# Side-chain changes in a nanobody against a Nesterenkonia peptidylprolyl isomerase

The surface this nanobody covers on a peptidylprolyl isomerase from Nesterenkonia is almost entirely helical. It mixes leucine, methionine and alanine with acidic side chains and many glutamines. All structures and binding outcomes described here come from computation, and none has been measured.

Target sequence: MPKKLLTSAALVAFLMGLAACSDDAEDPAGQGGDASAEQEGESPEMPEADVSDIPDVVADVEGEEISGEEFTAIYEGQFQQMAMQAQMTGEEPDQDELKSQTLDSMVGNELMIQDAADSGHEASKDEVDELLKNAAEEGGLESVDDLVASAEEQGQSEDQLRQDAHDQVLLEKVIDDLEVDEPSEDELRDLYDQSAAQQQGGEEGGGGEGSGGEESEMPSFEDAKPQLEEQAKQQAEQEALAQHAEDLREDADVETYLDS

Starting nanobody: QVQLVESGGALVQPGGSLRLSCAASGFLVILYSIRWYRQAPGKEREWVATISAGGGSTAYEDSVKGRFTISRDDARNTVYLQMNSLKPEDTAVYYCAKVPRWGLGPDDIDSWGQGTQVTVSS

The predicted pose of the binder on its target:
């Protein structure tokens, strides 16, 4: 099979880590306060990320190397999250699978950065400053300096904040280049009809029997249209980005060096 | 370090309401897309809602549209999921997730919370 079609974001509005089991297990038999209570009271030893086989370079993406140090830092963070879930479910993470998934994400990230540059996109200092100024205003802050202080309270340095803003400017420009069609009126009516069906099929009306009821009816199509337009646009942009990332991956010269 | 901590999950009756919180650290939520996912027993994890970076545009999976509202409190660096008119099929563990800027494949989540259990008893 030439491609793992199951990795297509066009299929997956659901980005399933198929860590299929939050095991909400029944424990009827052994858990009546016997020795199982001792096991519940003691944390099992946390499994450790296996980074012993990580080469100095884990991938070459169109001539740009992804270092083993960068990969290890990201992988260890992702593994820690999955190991915590594994303690709750009893299922150990598949480290080879998680390494493969981590590397795939890092490769995709590099390809999108390269594509932005190849398309002539840059994030100027003025554009980054404007984005940060707008973010401060939306956060109810008086200045970019206050935004930086807020980021530092959350453990993010100013340099990291500015890199995030730089990448956001680039992403917005890539989205603009994808020329996503405006939603058609038929698409908007389909969204409206789906929302109305959900509302009627699953709603107890705003059934204020005692006070004559609230009119919690869905707004008319015309009143809902601006929100439907924004929702449809965002969905179409997400689908276009996912397709674009898949297209970049298919055409890219990528070599990976993780032991597999 | 990037962390996401969900809270607010509970047992509720059908037709009830809950508000879930996702407290973030290590990054500012205003600069990232944040998503809610849920995983029902025996099922795959599914997308529920997104709030976009910046202007805070929102999107919803069809089955929750009109009942759920995602929102953001930038001063508290927290994302919320207001869930109204809850149904038994909404029973799941709910996760918030940080979307990486450039990870656009099916594995494009770079951080997950631990989850919070929502149970809607029939």
């Amino acid at each position: 099979m030439p491609k793992k079609l199951l990795t297509s974001a066009a299929l997956v509005a659901f980005l399933m880590g198929l860590a299929a089991c939050s095991d909400d297990a029944e424990d009827p038999a052994g858990q009546g306060g016997d020795a199982s209570a001792e096991q519940e009271g003691e944390s099992p030893e946390m499994p450790e990320a296996d980074v012993s086989d990580i080469p100095d370079v884990v991938a070459d993406v169109e001539g740009e190397e992804i270092s083993g140090e960068e990969f290890t830092a990201i992988y260890e963070g992702q593994f820690q999250q999955m190991a915590m879930q594994a303690q709750m479910t009893g299922e150990e993470p598949d480290q080879d699978e998680l390494k493969s998934q981590t590397l795939d994400s890092m490769v995709g990230n590099e390809l999108m950065i390269q594509d932005a540059a190849d398309s002539g996109h840059e994030a100027s200092k003025d554009e980054v400053d404007e984005l940060l100024k707008n973010a401060a205003e939306e956060g109810g802050l008086e200045s970019v300096d206050d935004l930086v202080a807020s980021a530092e309270e959350q453990g993010q340095s100013e340099d990291q904040l500015r890199q995030d803003a730089h990448d956001q400017v680039l992403l917005e420009k890539v989205i603009d280049d994808l020329e996503v069609d405006e939603p058609s009126e038929d698409e908007l009516r389909d969204l409206y009809d789906q929302s109305a069906a959900q509302q009627q099929g699953g709603e107890e009306g705003g059934g204020g029997e005692g006070s004559g009821g609230e009119e919690s009816e869905m707004p008319s199509f015309e009143d809902a249209k601006p929100q439907l337009e924004e929702q449809a646009k965002q969905q179409a942009e997400q689908e276009a980005l996912a397709q674009h990332a898949e297209d970049l991956r298919e055409d890219a010269d990528v070599e990976t060096y993780l032991d597999s | 370090q990037v962390q996401l901590v969900e809270s607010g999950g509970a047992l509720v009756q059908p037709g009830g309401s809950l508000r879930l919180s996702c407290a973030a650290s290590g990054f500012l939520v205003i600069l990232y897309s944040i998503r809610w996912y849920r995983q029902a027993p025996g099922k795959e994890r599914e997308w529920v809602a997104t709030i976009s970076a910046g202007g805070g545009s929102t999107a919803y999976e069809d089955s929750v549209k009109g009942r759920f509202t995602i929102s953001r409190d930038d001063a508290r660096n927290t994302v919320y999921l207001q869930m109204n008119s809850l149904k038994p099929e909404d029973t799941a563990v709910y996760y918030c997730a940080k979307v990486p800027r450039w990870g656009l494949g099916p594995d494009d989540i770079d951080s997950w919370g631990q989850g919070t259990q929502v149970t809607v008893s029939s």

Residues are numbered sequentially along each chain, not by an antibody scheme. Each trial alters the current lead, the best design so far, beginning with the starting nanobody.

## Trial 1: W102M

W102M, in CDR3, is predicted to impair binding severely. The tryptophan rests against target N109, M112, I113, L170, L171 and V174, whereas the methionine variant cannot be placed reliably. A thinner, flexible side chain probably cannot fill this largely hydrophobic pocket, and W102 stays.

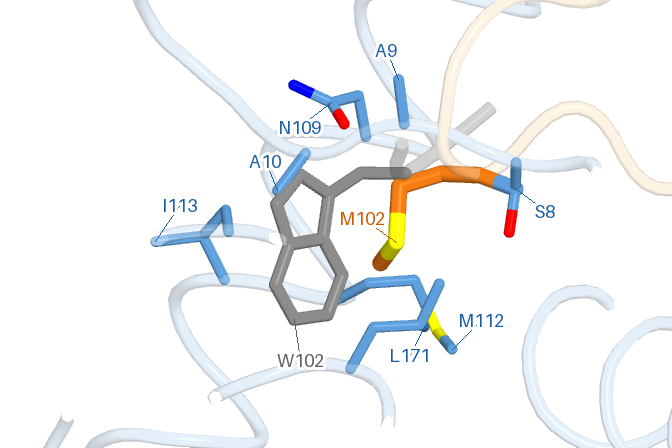
W102M is shown near target N109, M112, I113 and L171, with the old side chain gray, the new one orange and target residues blue. Only one of the repeated predictions is pictured each time, with dashes for its possible hydrogen bonds; the description keeps to bonds found in a majority of the models.

## Trial 2: G105L and D108S

With G105L and D108S in CDR3, predicted binding is greatly reduced, and both are dropped. Neither original residue holds a steady target contact, yet the variant has no dependable pose. Altered loop shape is a possible cause, but neither change can be singled out.

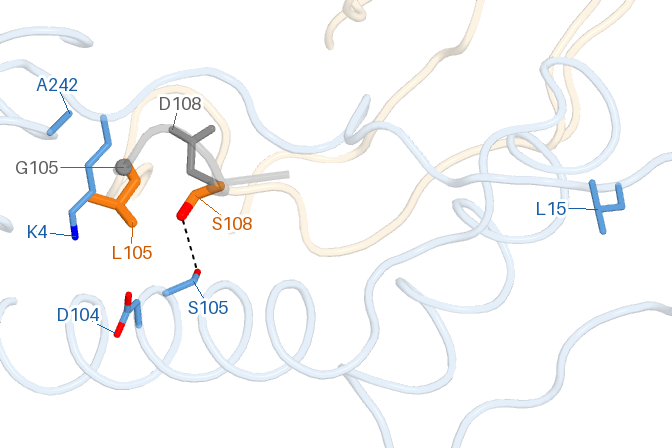
G105L and D108S are shown with target D104, S105 and A242.

## Trial 3: I34M and I109V

Combining I34M in CDR1 with I109V in CDR3 improves the modelled interface greatly, and this design becomes the current lead. Binder position 34 has no steady contact before or after. Where I109 grazed target Q78, V109 forms a backbone hydrogen bond to it.

The nanobody also shifts, bringing its V93 against target M88 while its S57 stops packing against target E230. The benefit may come from this reseating, although the changes' separate contributions are unknown.

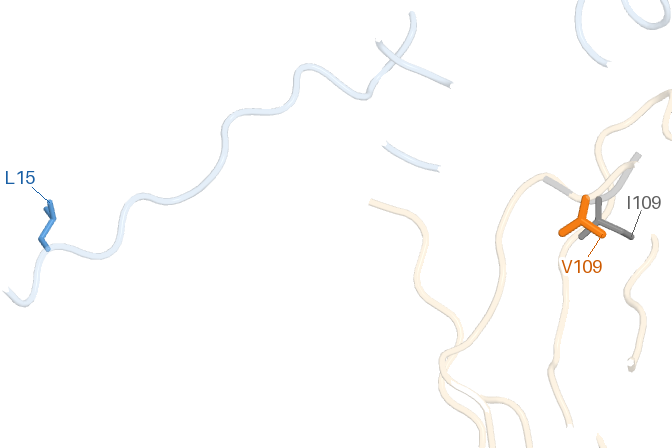
I109V is shown with target L15.

## Trial 4: I30H

The CDR1 change I30H scores below the current lead and is rejected. Histidine keeps the isoleucine's packing against target A135 and E138 and, in a shifted pose, adds a hydrogen bond to E138. The contacts do not explain the loss, though the bond may not repay the cost of stripping water from a polar ring.

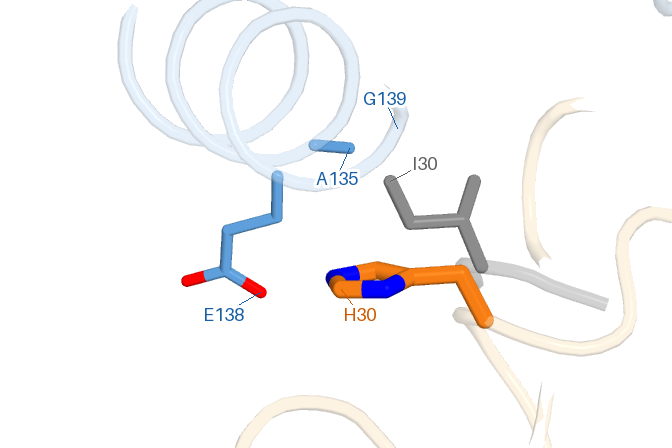
I30H is shown beside target A135, E138 and G139.

## Trial 5: G54R

G54R, in CDR2, is predicted to strengthen binding and joins the current lead. Glycine made no lasting contact. With the pose adjusted, arginine lies against target L131 and forms salt bridges with target E138 and E172. Its long, positively charged side chain appears well matched to this acidic patch.

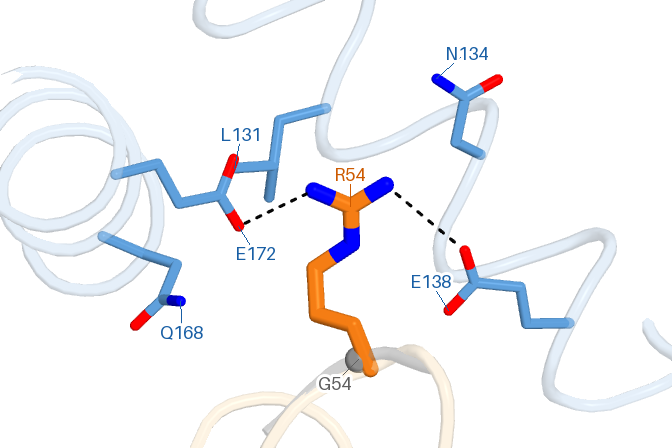
G54R is shown among target L131, N134, E138, Q168 and E172.

## Trial 6: S111F

Predicted binding is essentially unchanged by S111F in CDR3, so serine remains. Serine skims target A13 and F14, and after a shift phenylalanine merely brushes target Q81. The ring apparently finds little surface to bury.

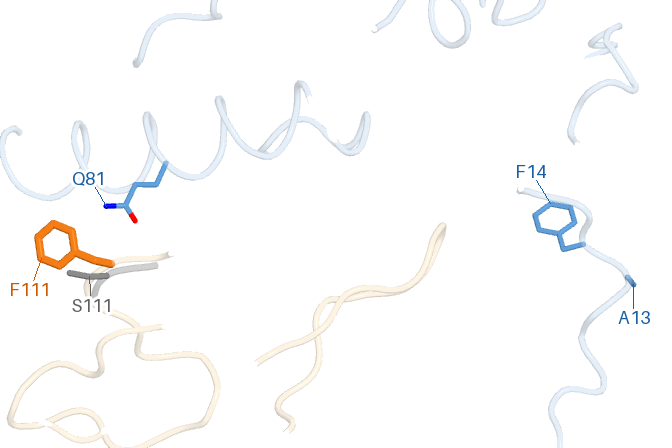
S111F is shown with target A13, F14 and Q81.

## Trial 7: I30H and R101Y

I30H, now paired with R101Y in CDR3, scores far below the current lead and is again discarded. The variant has no trustworthy pose. In the current lead, I30 meets target A135 and E138, while R101 hydrogen-bonds to target Q168 and the D164 backbone and lies along D167, Q168 and L171. Tyrosine lacks the positive charge that probably suits this region, but I30H is unfavorable alone, so blame cannot be apportioned.

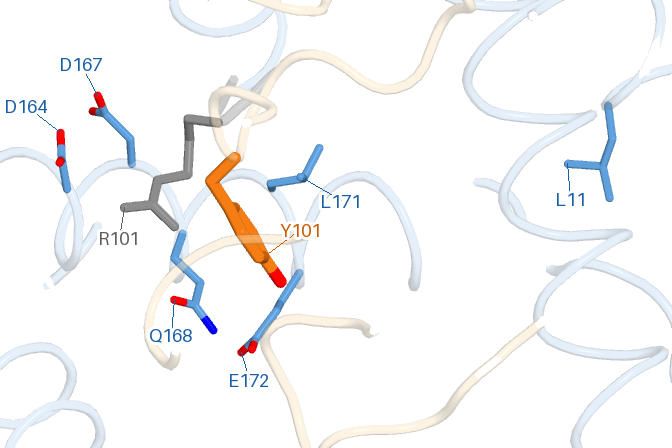
R101Y is shown with target D164, D167, Q168 and L171.

## Trial 8: R54N and D107M

The modelled interface deteriorates with R54N in CDR2 and D107M in CDR3, and neither is kept. The pose moves, and the short, neutral asparagine only grazes target Q168 and E172, giving up the arginine's salt bridges and packing. Binder position 107 has no steady contact either way, making the lost arginine the likelier, though unproven, cause.

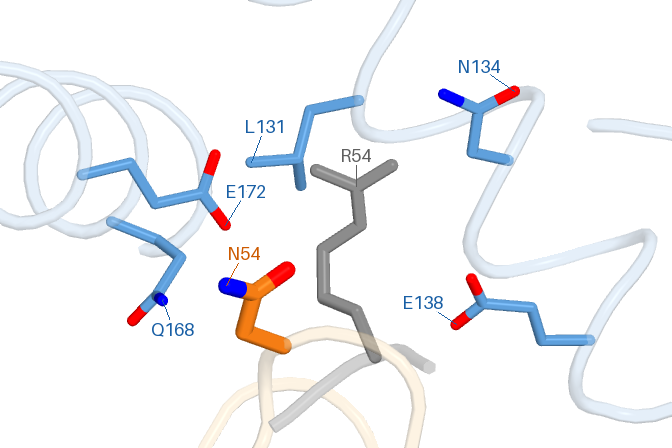
R54N is shown with target L131, E138, Q168 and E172.

## Trial 9: T58H

T58H, in CDR2, scores about level with the current lead and is not adopted. Both side chains make only glancing contact with target Q231 and Q234, suggesting a peripheral position. A shift restores binder S57's packing against target E230, without evident benefit.

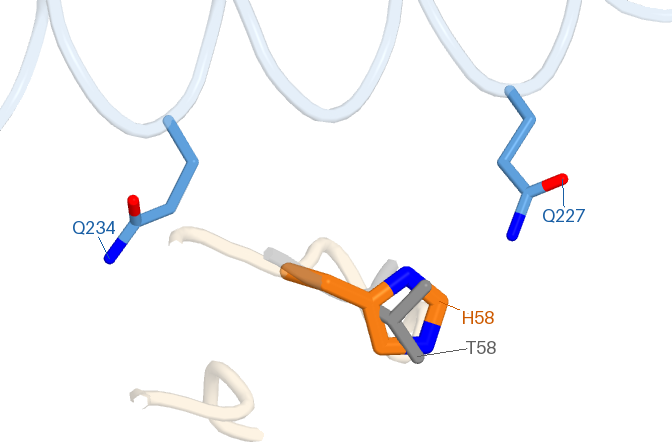
T58H is shown near target Q227 and Q234.

## Trial 10: F27N

F27N, in CDR1, is predicted to weaken binding sharply, so phenylalanine is retained. F27 only skirts target Q154 and Q156, while asparagine packs against Q156. The pose shifts, and binder L28, L31 and R54 gain contacts.

However, binder I30 and Y32 lose their packing against target E138 and D164, respectively, and binder R45 loses its hydrogen bond to target Q85. The aromatic ring may support the loop shape that positions its neighbors.

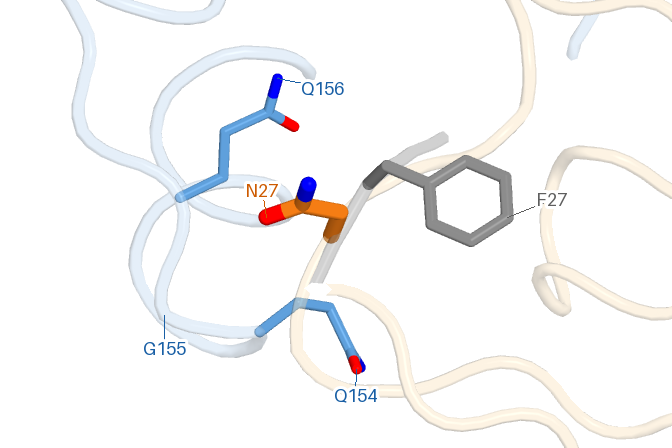
F27N is shown with target Q154, G155 and Q156, the old binder overlaid on the new pose.

## Trial 11: L104T

Predicted binding is improved by L104T in CDR3, which enters the current lead. Leucine contacted target M112, L241 and A245, whereas threonine sits against L241 and A242. The accompanying shift costs binder W112 its packing against target Q81. A smaller residue may let the loop settle more comfortably, but the contacts alone do not account for the gain.

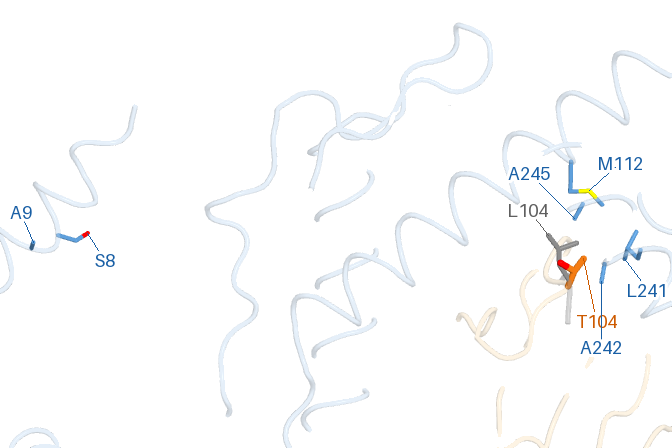
L104T is shown with target M112, L241, A242 and A245.

## Trial 12: W102S

With W102S in CDR3, the modelled interface deteriorates drastically, and the change is rejected. Serine hydrogen-bonds to target N109 and still meets M112, but no longer reaches I113, L170, L171 or V174. As the pose moves, backbone hydrogen bonds to target Q78 and Q81 from binder D110 and W112 also disappear. Together with W102M, this suggests that the pocket needs a broad hydrophobic ring.

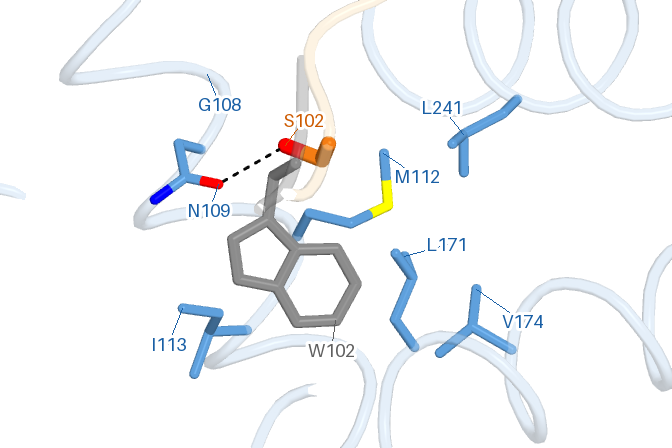
W102S is shown with target N109, M112, I113, L171 and V174.

## Trial 13: I30W and R54D

The design carrying I30W in CDR1 and R54D in CDR2 scores far below the current lead and is set aside. Tryptophan extends the packing to target G139, L141 and L147 and hydrogen-bonds to the A135 backbone. Aspartate forfeits the salt bridges to target E138 and E172, and binder L28, R101 and W102 lose some of their hydrophobic contacts in the shifted pose. Charge repulsion is a plausible cause, though the bulky tryptophan may contribute.

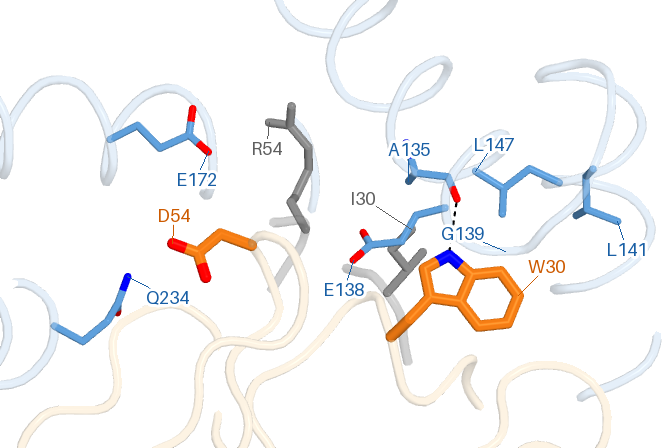
I30W and R54D are shown with target A135, E138, L141, L147 and E172.

## Trial 14: R101P

R101P, in CDR3, is predicted to impair binding and is not kept. Proline packs against target D164 and D167 but loses the arginine's hydrogen bonds and the salt bridge it makes with D164 in the current lead. The nanobody shifts, gaining contacts through its L31 and Y32 but losing others, including its R54 salt bridge to target E138. The missing polar interactions probably outweigh the gains.

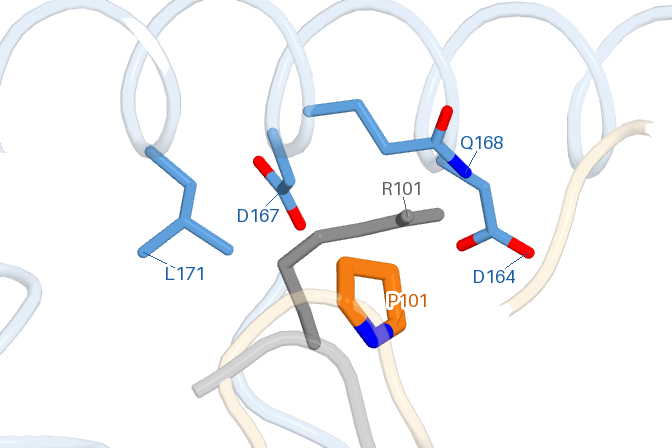
R101P is shown with target D164, D167, Q168 and L171.

## The design with I34M, G54R, L104T and I109V

The best design overall carries these four changes. It scores far above the starting nanobody, and its interface is predicted with confidence.

Final nanobody: QVQLVESGGALVQPGGSLRLSCAASGFLVILYSMRWYRQAPGKEREWVATISARGGSTAYEDSVKGRFTISRDDARNTVYLQMNSLKPEDTAVYYCAKVPRWGTGPDDVDSWGQGTQVTVSS

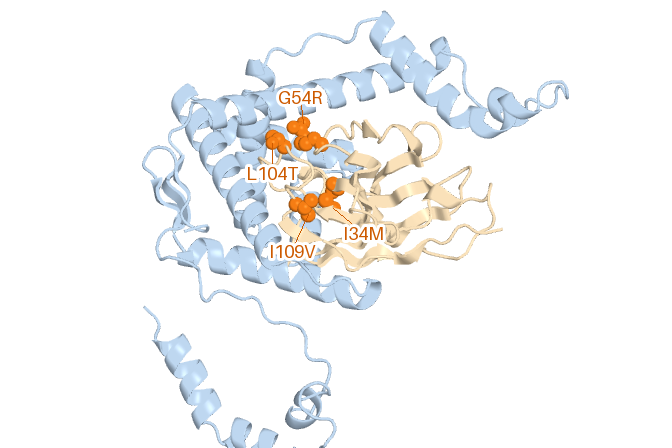
The whole complex is shown with the target pale blue, the binder pale orange and the side chains from I34M, G54R, L104T and I109V as orange spheres.

## What this target wants from a binder

The predictions favor tryptophan at binder position 102, in the pocket lined by target M112, I113, L170, L171 and V174. They also favor arginines facing acidic patches: binder R54 toward target E138 and E172, and binder R101 toward target D164.

Around these anchors, the preferred binder has an aromatic F27, an aliphatic I30 and a compact T104. It carries M34 and V109 as a pair, with the CDR3 backbone hydrogen-bonding to target Q78.

The predictions argue against shrinking binder W102, removing either arginine, placing polar residues at 27 or 30, or combining G105L with D108S. The larger side chains tried at the peripheral binder positions 58 and 111 bring no predicted benefit.